# Substitutions in a minibinder against a Ruminococcus acetyltransferase

The target is a GNAT-family acetyltransferase from Ruminococcus, or possibly one domain of it.

Target sequence: MEYTFEKMPAAEQIQQLFAAVNWESAQYPQALVHGIANAQSLLTVWDDTQLAGLMTAISDGSMNVFFPYLLIDPKYQGAGIGKEMACRMLDKYAHIYRKILVCDGNKAGFYEKCGMECRTDQRPMLRIDPPVFPTVQ

Starting binder sequence: GESRKEKLRKQIEEVKGQQAEIGKLLVEAKKKKEAAEKKLAASGSSEAAKKVKEYDQQLRLLQAKFKELSEKYFSLERQLQ

Modelled complex:
Amino acid sequence: MEYTFEKMPAAEQIQQLFAAVNWESAQYPQALVHGIANAQSLLTVWDDTQLAGLMTAISDGSMNVFFPYLLIDPKYQGAGIGKEMACRMLDKYAHIYRKILVCDGNKAGFYEKCGMECRTDQRPMLRIDPPVFPTVQ
Amino acid sequence: GESRKEKLRKQIEEVKGQQAEIGKLLVEAKKKKEAAEKKLAASGSSEAAKKVKEYDQQLRLLQAKFKELSEKYFSLERQLQ
Repeated sequence: MEYTFEKMPAAEQIQQLFAAVNWESAQYPQALVHGIANAQSLLTVWDDTQLAGLMTAISDGSMNVFFPYLLIDPKYQGAGIGKEMACRMLDKYAHIYRKILVCDGNKAGFYEKCGMECRTDQRPMLRIDPPVFPTVQ
Repeated sequence: GESRKEKLRKQIEEVKGQQAEIGKLLVEAKKKKEAAEKKLAASGSSEAAKKVKEYDQQLRLLQAKFKELSEKYFSLERQLQ
């Protein structure tokens, strides 16, 4: 498995990965590709030419980094790939004051093993609306 | 029929190739911008600040092109279905 910050997946590969993990956002492949292209960091995992997983980071460069996506193609799950991705990304942002994400409750143990703290005294506040694309030239 | 679908498949492969090239340049621009940001943090020099702005502008252009090619890819795929 190759872990790299230096490869950009094709739009097709991004769409296929999100669809394979059955995320609701997979219904918006154009918006997903736009967001991934704009991410400050993109960590990808490859089995030769196959995209096995990706993780993104959005940061102000100083105080905060948010990790909106960490996904692994089901074919490659259970092999420690997720922990390796999370560790590499956390190491890259070790200089940032706050590293934050939101996950399903049953994933809190996974991120705690990566050195993150599940804060029970705080609650995420979400509002979800369909994305809108700007007019293209 | 099939001739039209074959033409669409060729257009899709061309777009995928163009996007792969832009993707490589995008990664390079991010890397250059990150390096320039580190130099600015270390020195505070106006020269480092100018490089950050230069690479940021380059990065924005490449991101826009990558998005444009992805939209073209999805549009062609819809026509193929």

Nothing here rests on measurement; all structures and binding effects are predicted.

## Contacts along both binder helices

Trial 1 examines Q19Y in binder helix 1 and Q63I in helix 2. Predicted binding is enhanced over the starting design. Y19 keeps the glutamine's hydrogen bond to the backbone of target A11, adds one to that of P9, and rests against A10, A11 and V33. I63 trades a hydrogen bond to the backbone of target A37 for packing against N38. Greater nonpolar burial may explain the gain, and both substitutions enter the running best.

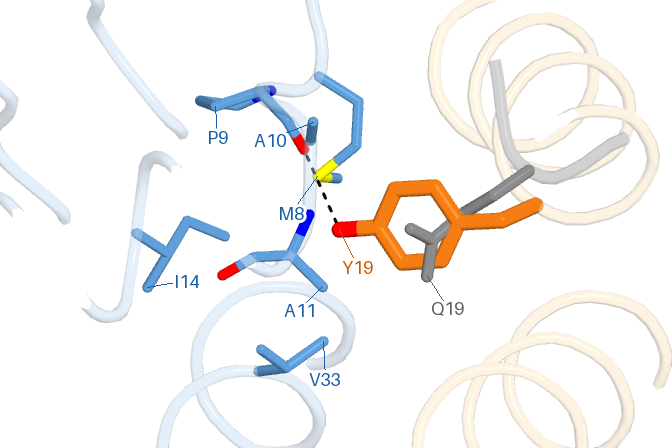
Q19Y beside target P9, A10, A11 and V33, with the old side chain gray, the new one orange and target residues blue. The close-ups each come from a single predicted structure, whose polar contacts are dashed; the text goes by what most predictions agree on, which may be fewer bonds.

In trial 2, K30L, F66I and E71D in the binder are expected to lower affinity sharply. The variant cannot be placed reliably, so only the old contacts offer clues. Leucine cannot reproduce the hydrogen bonds from K30 to the target backbone at A37 and A39, and isoleucine may fit target M8, V33 and A37 less well than F66. Binder E71 only grazes the target.

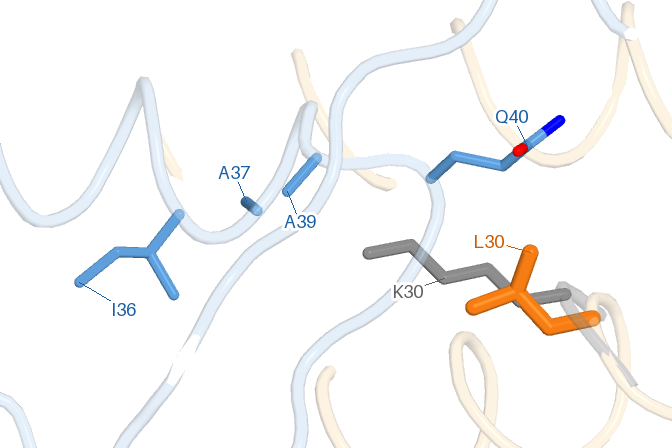
K30L overlaid on the earlier pose, near target A37 and A39.

For trial 3, modeling suggests that K16W, K31N, E34K and K67R greatly loosen binding versus the running best. No dependable binding geometry emerges. Binder K16, K31 and E34 form salt bridges with target E12, E6 and K92, respectively. Removing these, and putting a positive charge opposite K92, plausibly costs more than the conservative change beside target H34 and F133.

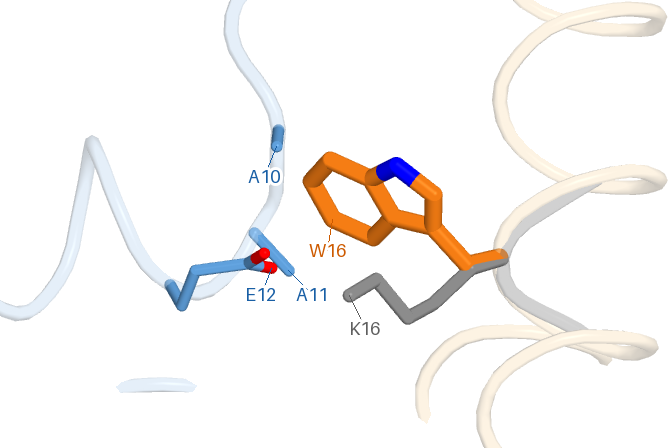
K16W overlaid on the earlier pose, near target E12.

In trial 4, the predicted binding outcome for Y19Q, L61V and E71K, compared with the running best, is a loss. Q19 still bonds to the backbone of target A11 but gives up the ring's packing and the bond to P9. K71 meets target Q30, and position 61 stays off the interface. Together with trial 1, this suggests that the tyrosine matters.

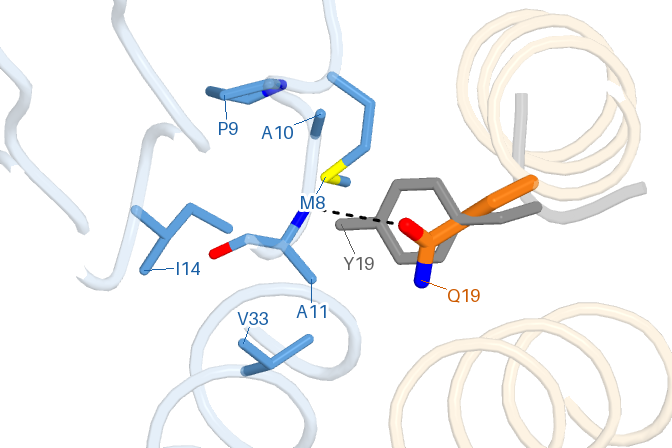
Y19Q beside target P9, A10, A11 and V33.

Introducing V27A, K30L, K67D and F74N in trial 5 gives a steep decline in predicted binding, and the binder's placement becomes uncertain. In the running best, V27 touches target E6, K30 bonds to the target backbone, K67 lies against target H34 and F133, and F74 covers target A11, P29, Q30 and V33. Small, polar asparagine seems ill suited to that largely nonpolar patch, although any of the substitutions could contribute.

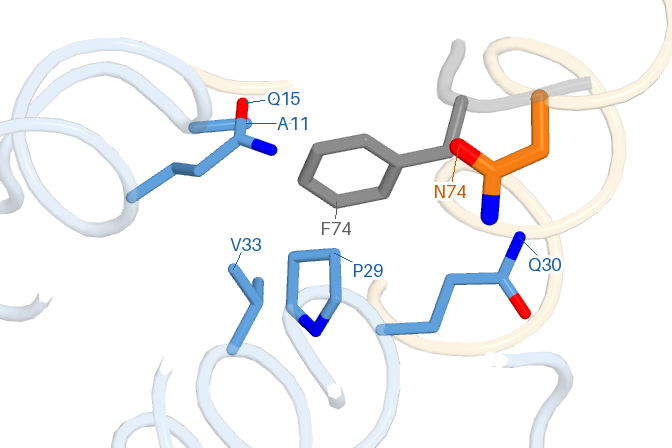
F74N overlaid on the earlier pose, near target A11, P29, Q30 and V33.

## The surface around target Q30, V33 and E12

Under Q57A, F66L, E71I and K72R in trial 6, predicted binding is better. I71 packs against target Q30 and F133, which the glutamate only brushes, so a nonpolar side chain may suit this edge. L66 keeps the phenylalanine's contact with target M8 but not with V33 or A37, and positions 57 and 72 make no lasting contact. All four substitutions are carried forward, their separate effects unresolved.

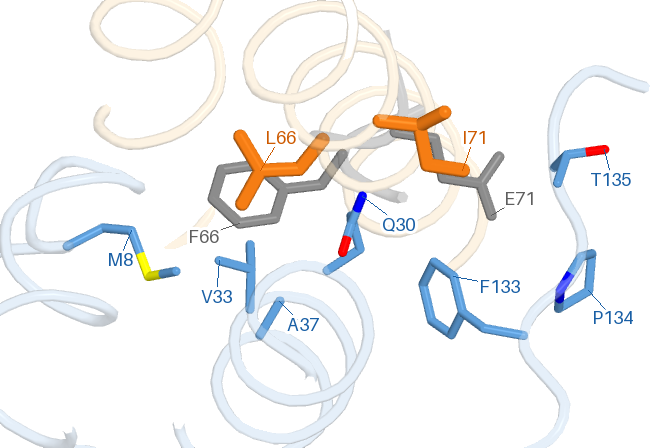
F66L and E71I with target M8, Q30, V33, A37 and F133.

Trial 7 examines E2L, E47D and S70A. Predicted binding is essentially unaffected, and the running best stands. Binder positions 2 and 47 lie outside the interface, while A70 touches target V33 as serine does, suggesting that the hydroxyl is dispensable.

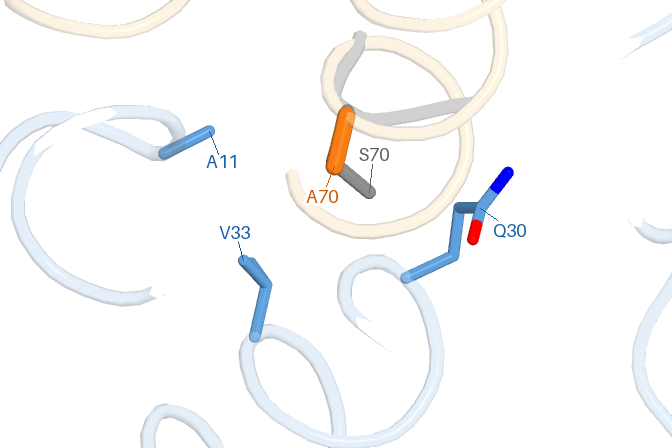
S70A beside target V33.

In trial 8, Y19L, V27K, K30H and E34V in the binder are expected to lower affinity severely. No reliable complex is obtained. Leucine cannot make the hydrogen bond from Y19 to target P9, valine cannot pair with target K92, and histidine may fall short of the backbone that K30 reaches. Lysine may also disturb the fit of position 27 against target E6, K7 and M8.

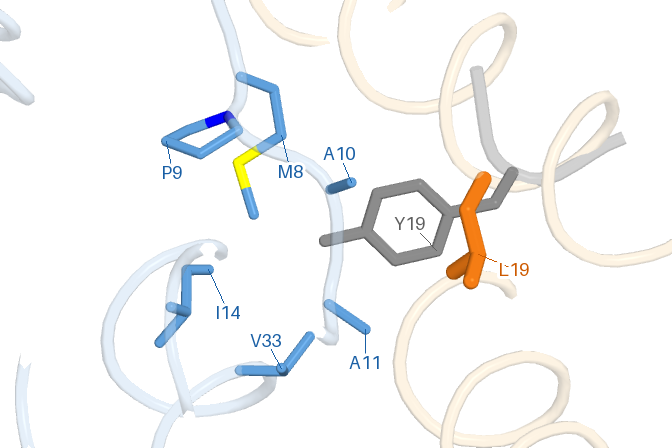
Y19L overlaid on the earlier pose, near target M8, P9, A10 and A11.

The modeled complex in trial 9 suggests that S70A and Y73W greatly loosen binding. A70 still touches target V33 and is tolerated in trial 7, which points to the tryptophan. Whereas Y73 lies against target E12, W73 only skims it. The salt bridge from binder K16 to E12 disappears and binder E77 comes near that like charge, so the larger ring probably upsets the local charge pairing.

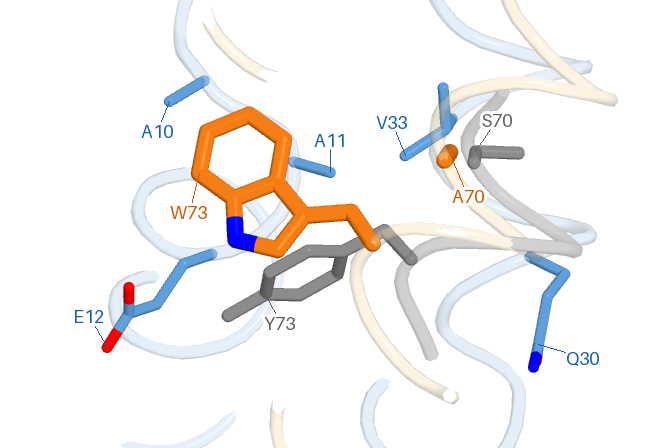
Y73W and S70A with target A10, A11, E12 and V33.

In trial 10, the predicted binding outcome for K16H and I63F is a large loss against the running best. The bound arrangement is uncertain. Histidine, shorter and mostly neutral, is unlikely to keep the salt bridge to target E12, and phenylalanine may crowd target A37 and N38, where I63 fits.

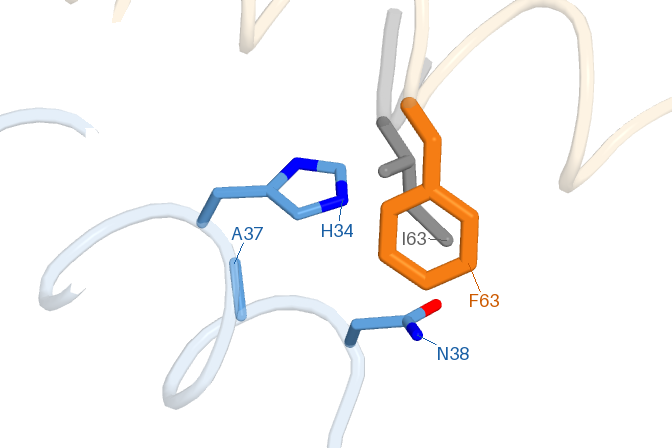
I63F near target H34, A37 and N38.

Introducing L26A, E68V and F74Y in trial 11 brings a sharp decline in predicted binding, with no well-defined complex. Alanine probably cannot reach target A37 as L26 does, and tyrosine adds a hydroxyl that may be hard to accommodate among target A11, Q15, P29 and Q30. Binder E68 has no stable contact to lose.

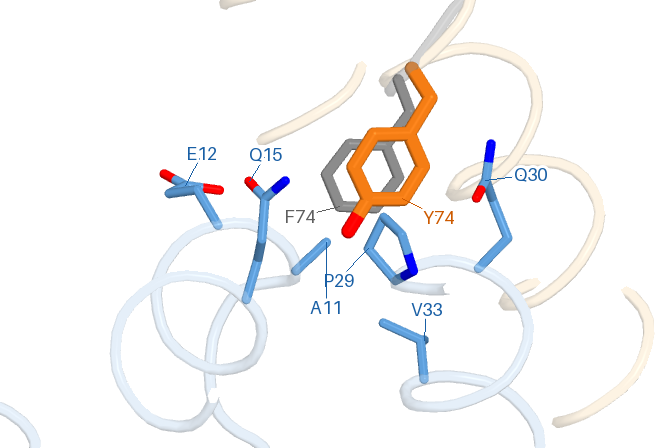
F74Y overlaid on the earlier pose, near target A11, Q15, P29 and Q30.

Under Y19F, S70T and F74M in trial 12, predicted binding is far worse. F19 preserves the ring's packing but lacks the hydroxyl that bonds to the backbone of target P9. T70 stays on target V33, while M74 retains only target P29 from the phenylalanine's patch. Binder L66, K67 and I71 also lose contacts, suggesting that helix 2 sits less snugly.

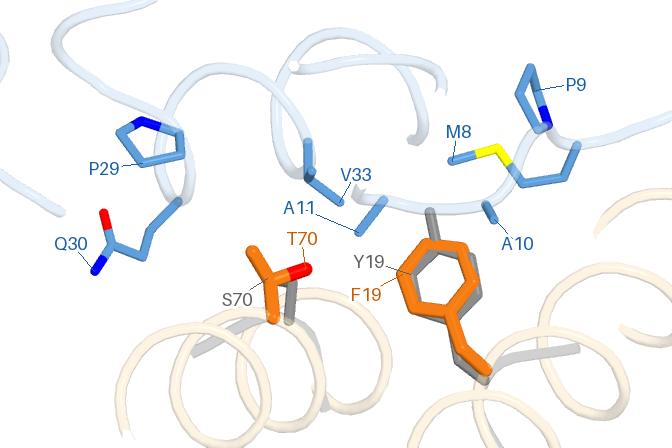
Y19F and S70T with target M8, P9, A10, A11 and V33.

## Target H34 and the contact face of helix 2

Trial 13 examines E2L, K51A and K67D. Predicted binding is enhanced, and all three join the running best. D67 keeps the lysine's packing against target H34 and F133 and adds a hydrogen bond to H34, although binder L66 eases away from target M8. Positions 2 and 51 do not engage the target, so the carboxylate–histidine pairing is a plausible explanation, though it is not tested alone.

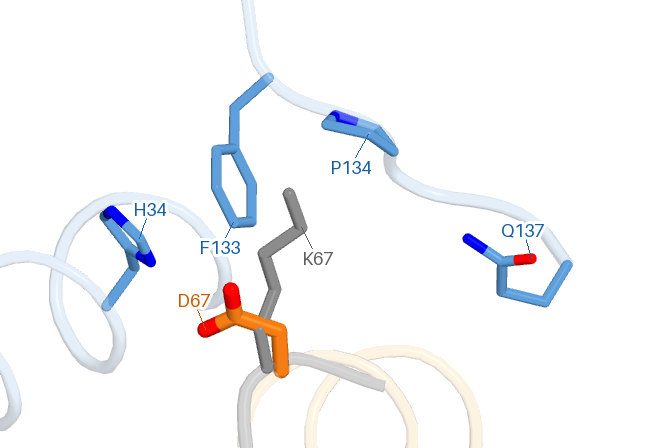
K67D beside target H34 and F133.

In trial 14, E34D, I63W, L66A and D67E in the binder are expected to lower affinity greatly, and the variant has no trustworthy placement. Changing the lengths of the acidic side chains may misalign their bonds to target K92 and H34. Tryptophan may be too bulky for target A37 and N38, while alanine shortens a side chain that scarcely reaches target M8 and A37.

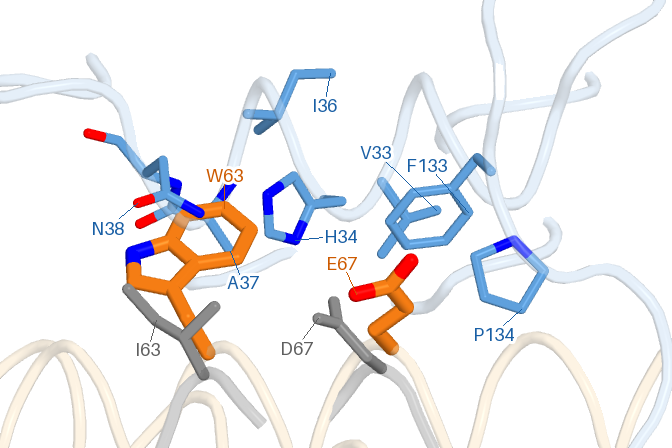
I63W and D67E overlaid on the earlier pose, near target H34, A37, N38 and F133.

For trial 15, modeling suggests that K16I, I63L and F74L leave binding much looser than in the running best. The new contacts cannot be assigned. I16 has no charge to offer target E12, and the leucines, though nonpolar, may not match the fit of isoleucine at target A37 and N38 or of a flat ring at target P29 and Q30.

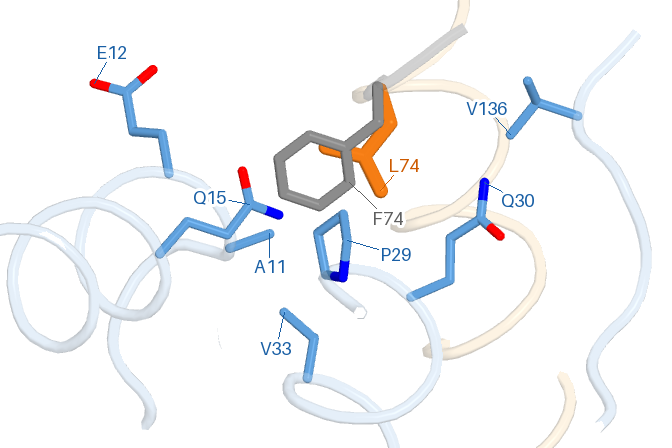
F74L near target A11, Q15, P29 and Q30.

In trial 16, the predicted binding outcome for E68Q, S70A and E77K is a large loss. Position 68 remains off the interface and A70 keeps its contact with target V33. K77, unlike the glutamate, grazes target E12, and the salt bridge from binder K16 is lost. The new lysine may disrupt that pairing without replacing it, but the contacts explain the size of the loss only in part.

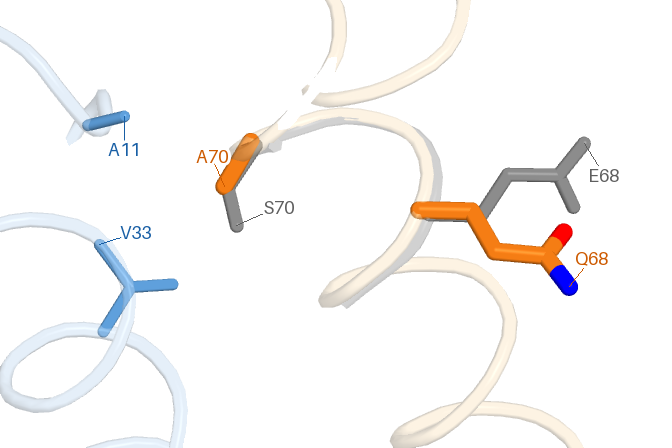
S70A and E68Q with target A11 and V33.

Introducing Y19E, I63R, D67F and F74L in trial 17 produces a steep decline in predicted binding, with no credible bound geometry. Charged side chains replace those packed against target M8, A10, A11 and V33 and against A37 and N38, where burying a charge is probably costly. F67 cannot keep the hydrogen bond to target H34, and L74 lacks the ring that covers target P29 and Q30.

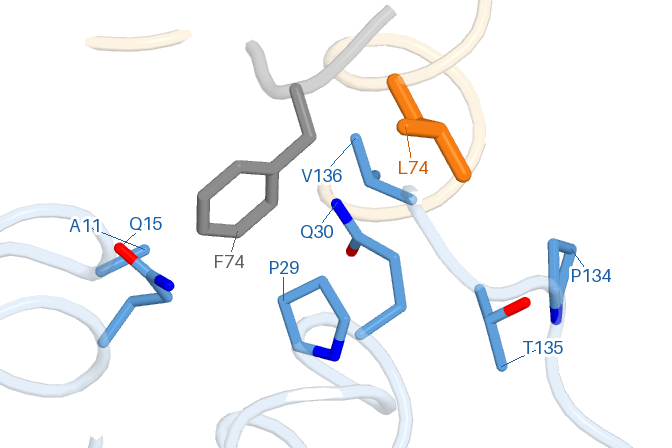
F74L near target A11, Q15, P29 and Q30.

## The interface as a whole

The best design overall comes from trial 13 and is predicted to bind far better than the start, with a confidently modeled interface. It carries E2L, Q19Y, K51A, Q57A, Q63I, F66L, K67D, E71I and K72R.

Final binder sequence: GLSRKEKLRKQIEEVKGQYAEIGKLLVEAKKKKEAAEKKLAASGSSEAAKAVKEYDAQLRLLIAKLDELSIRYFSLERQLQ

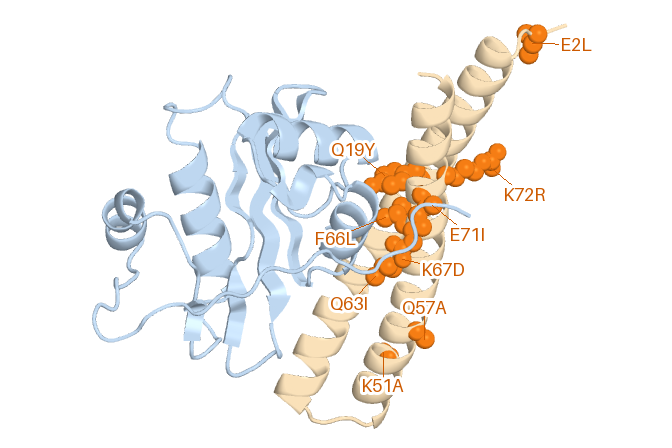
The final complex, with the target pale blue, the binder pale orange and side chains that differ from the start as orange spheres.

On binder helix 1, the predictions favor tyrosine at 19, which packs against target M8, A10, A11 and V33 while bonding to the backbone of P9. They also favor keeping K30 for the target backbone at A37 and A39, nonpolar L26 and V27 for packing, and K16, K31 and E34 opposite target E12, E6 and K92.

On helix 2, they favor isoleucine at 63 against target A37 and N38, aspartate at 67 for target H34, and serine or alanine at 70 against target V33. Isoleucine at 71 lies along target Q30 and F133 to V136, tyrosine at 73 rests on target E12, and phenylalanine at 74 covers target A11, Q15, P29 and Q30.

Because substitutions come in groups, these preferences are inferences. The predictions argue against breaking the salt bridges, especially that to target E12, replacing binder Y19, K30 or F74, enlarging positions 63 or 73, and placing lysine at 77.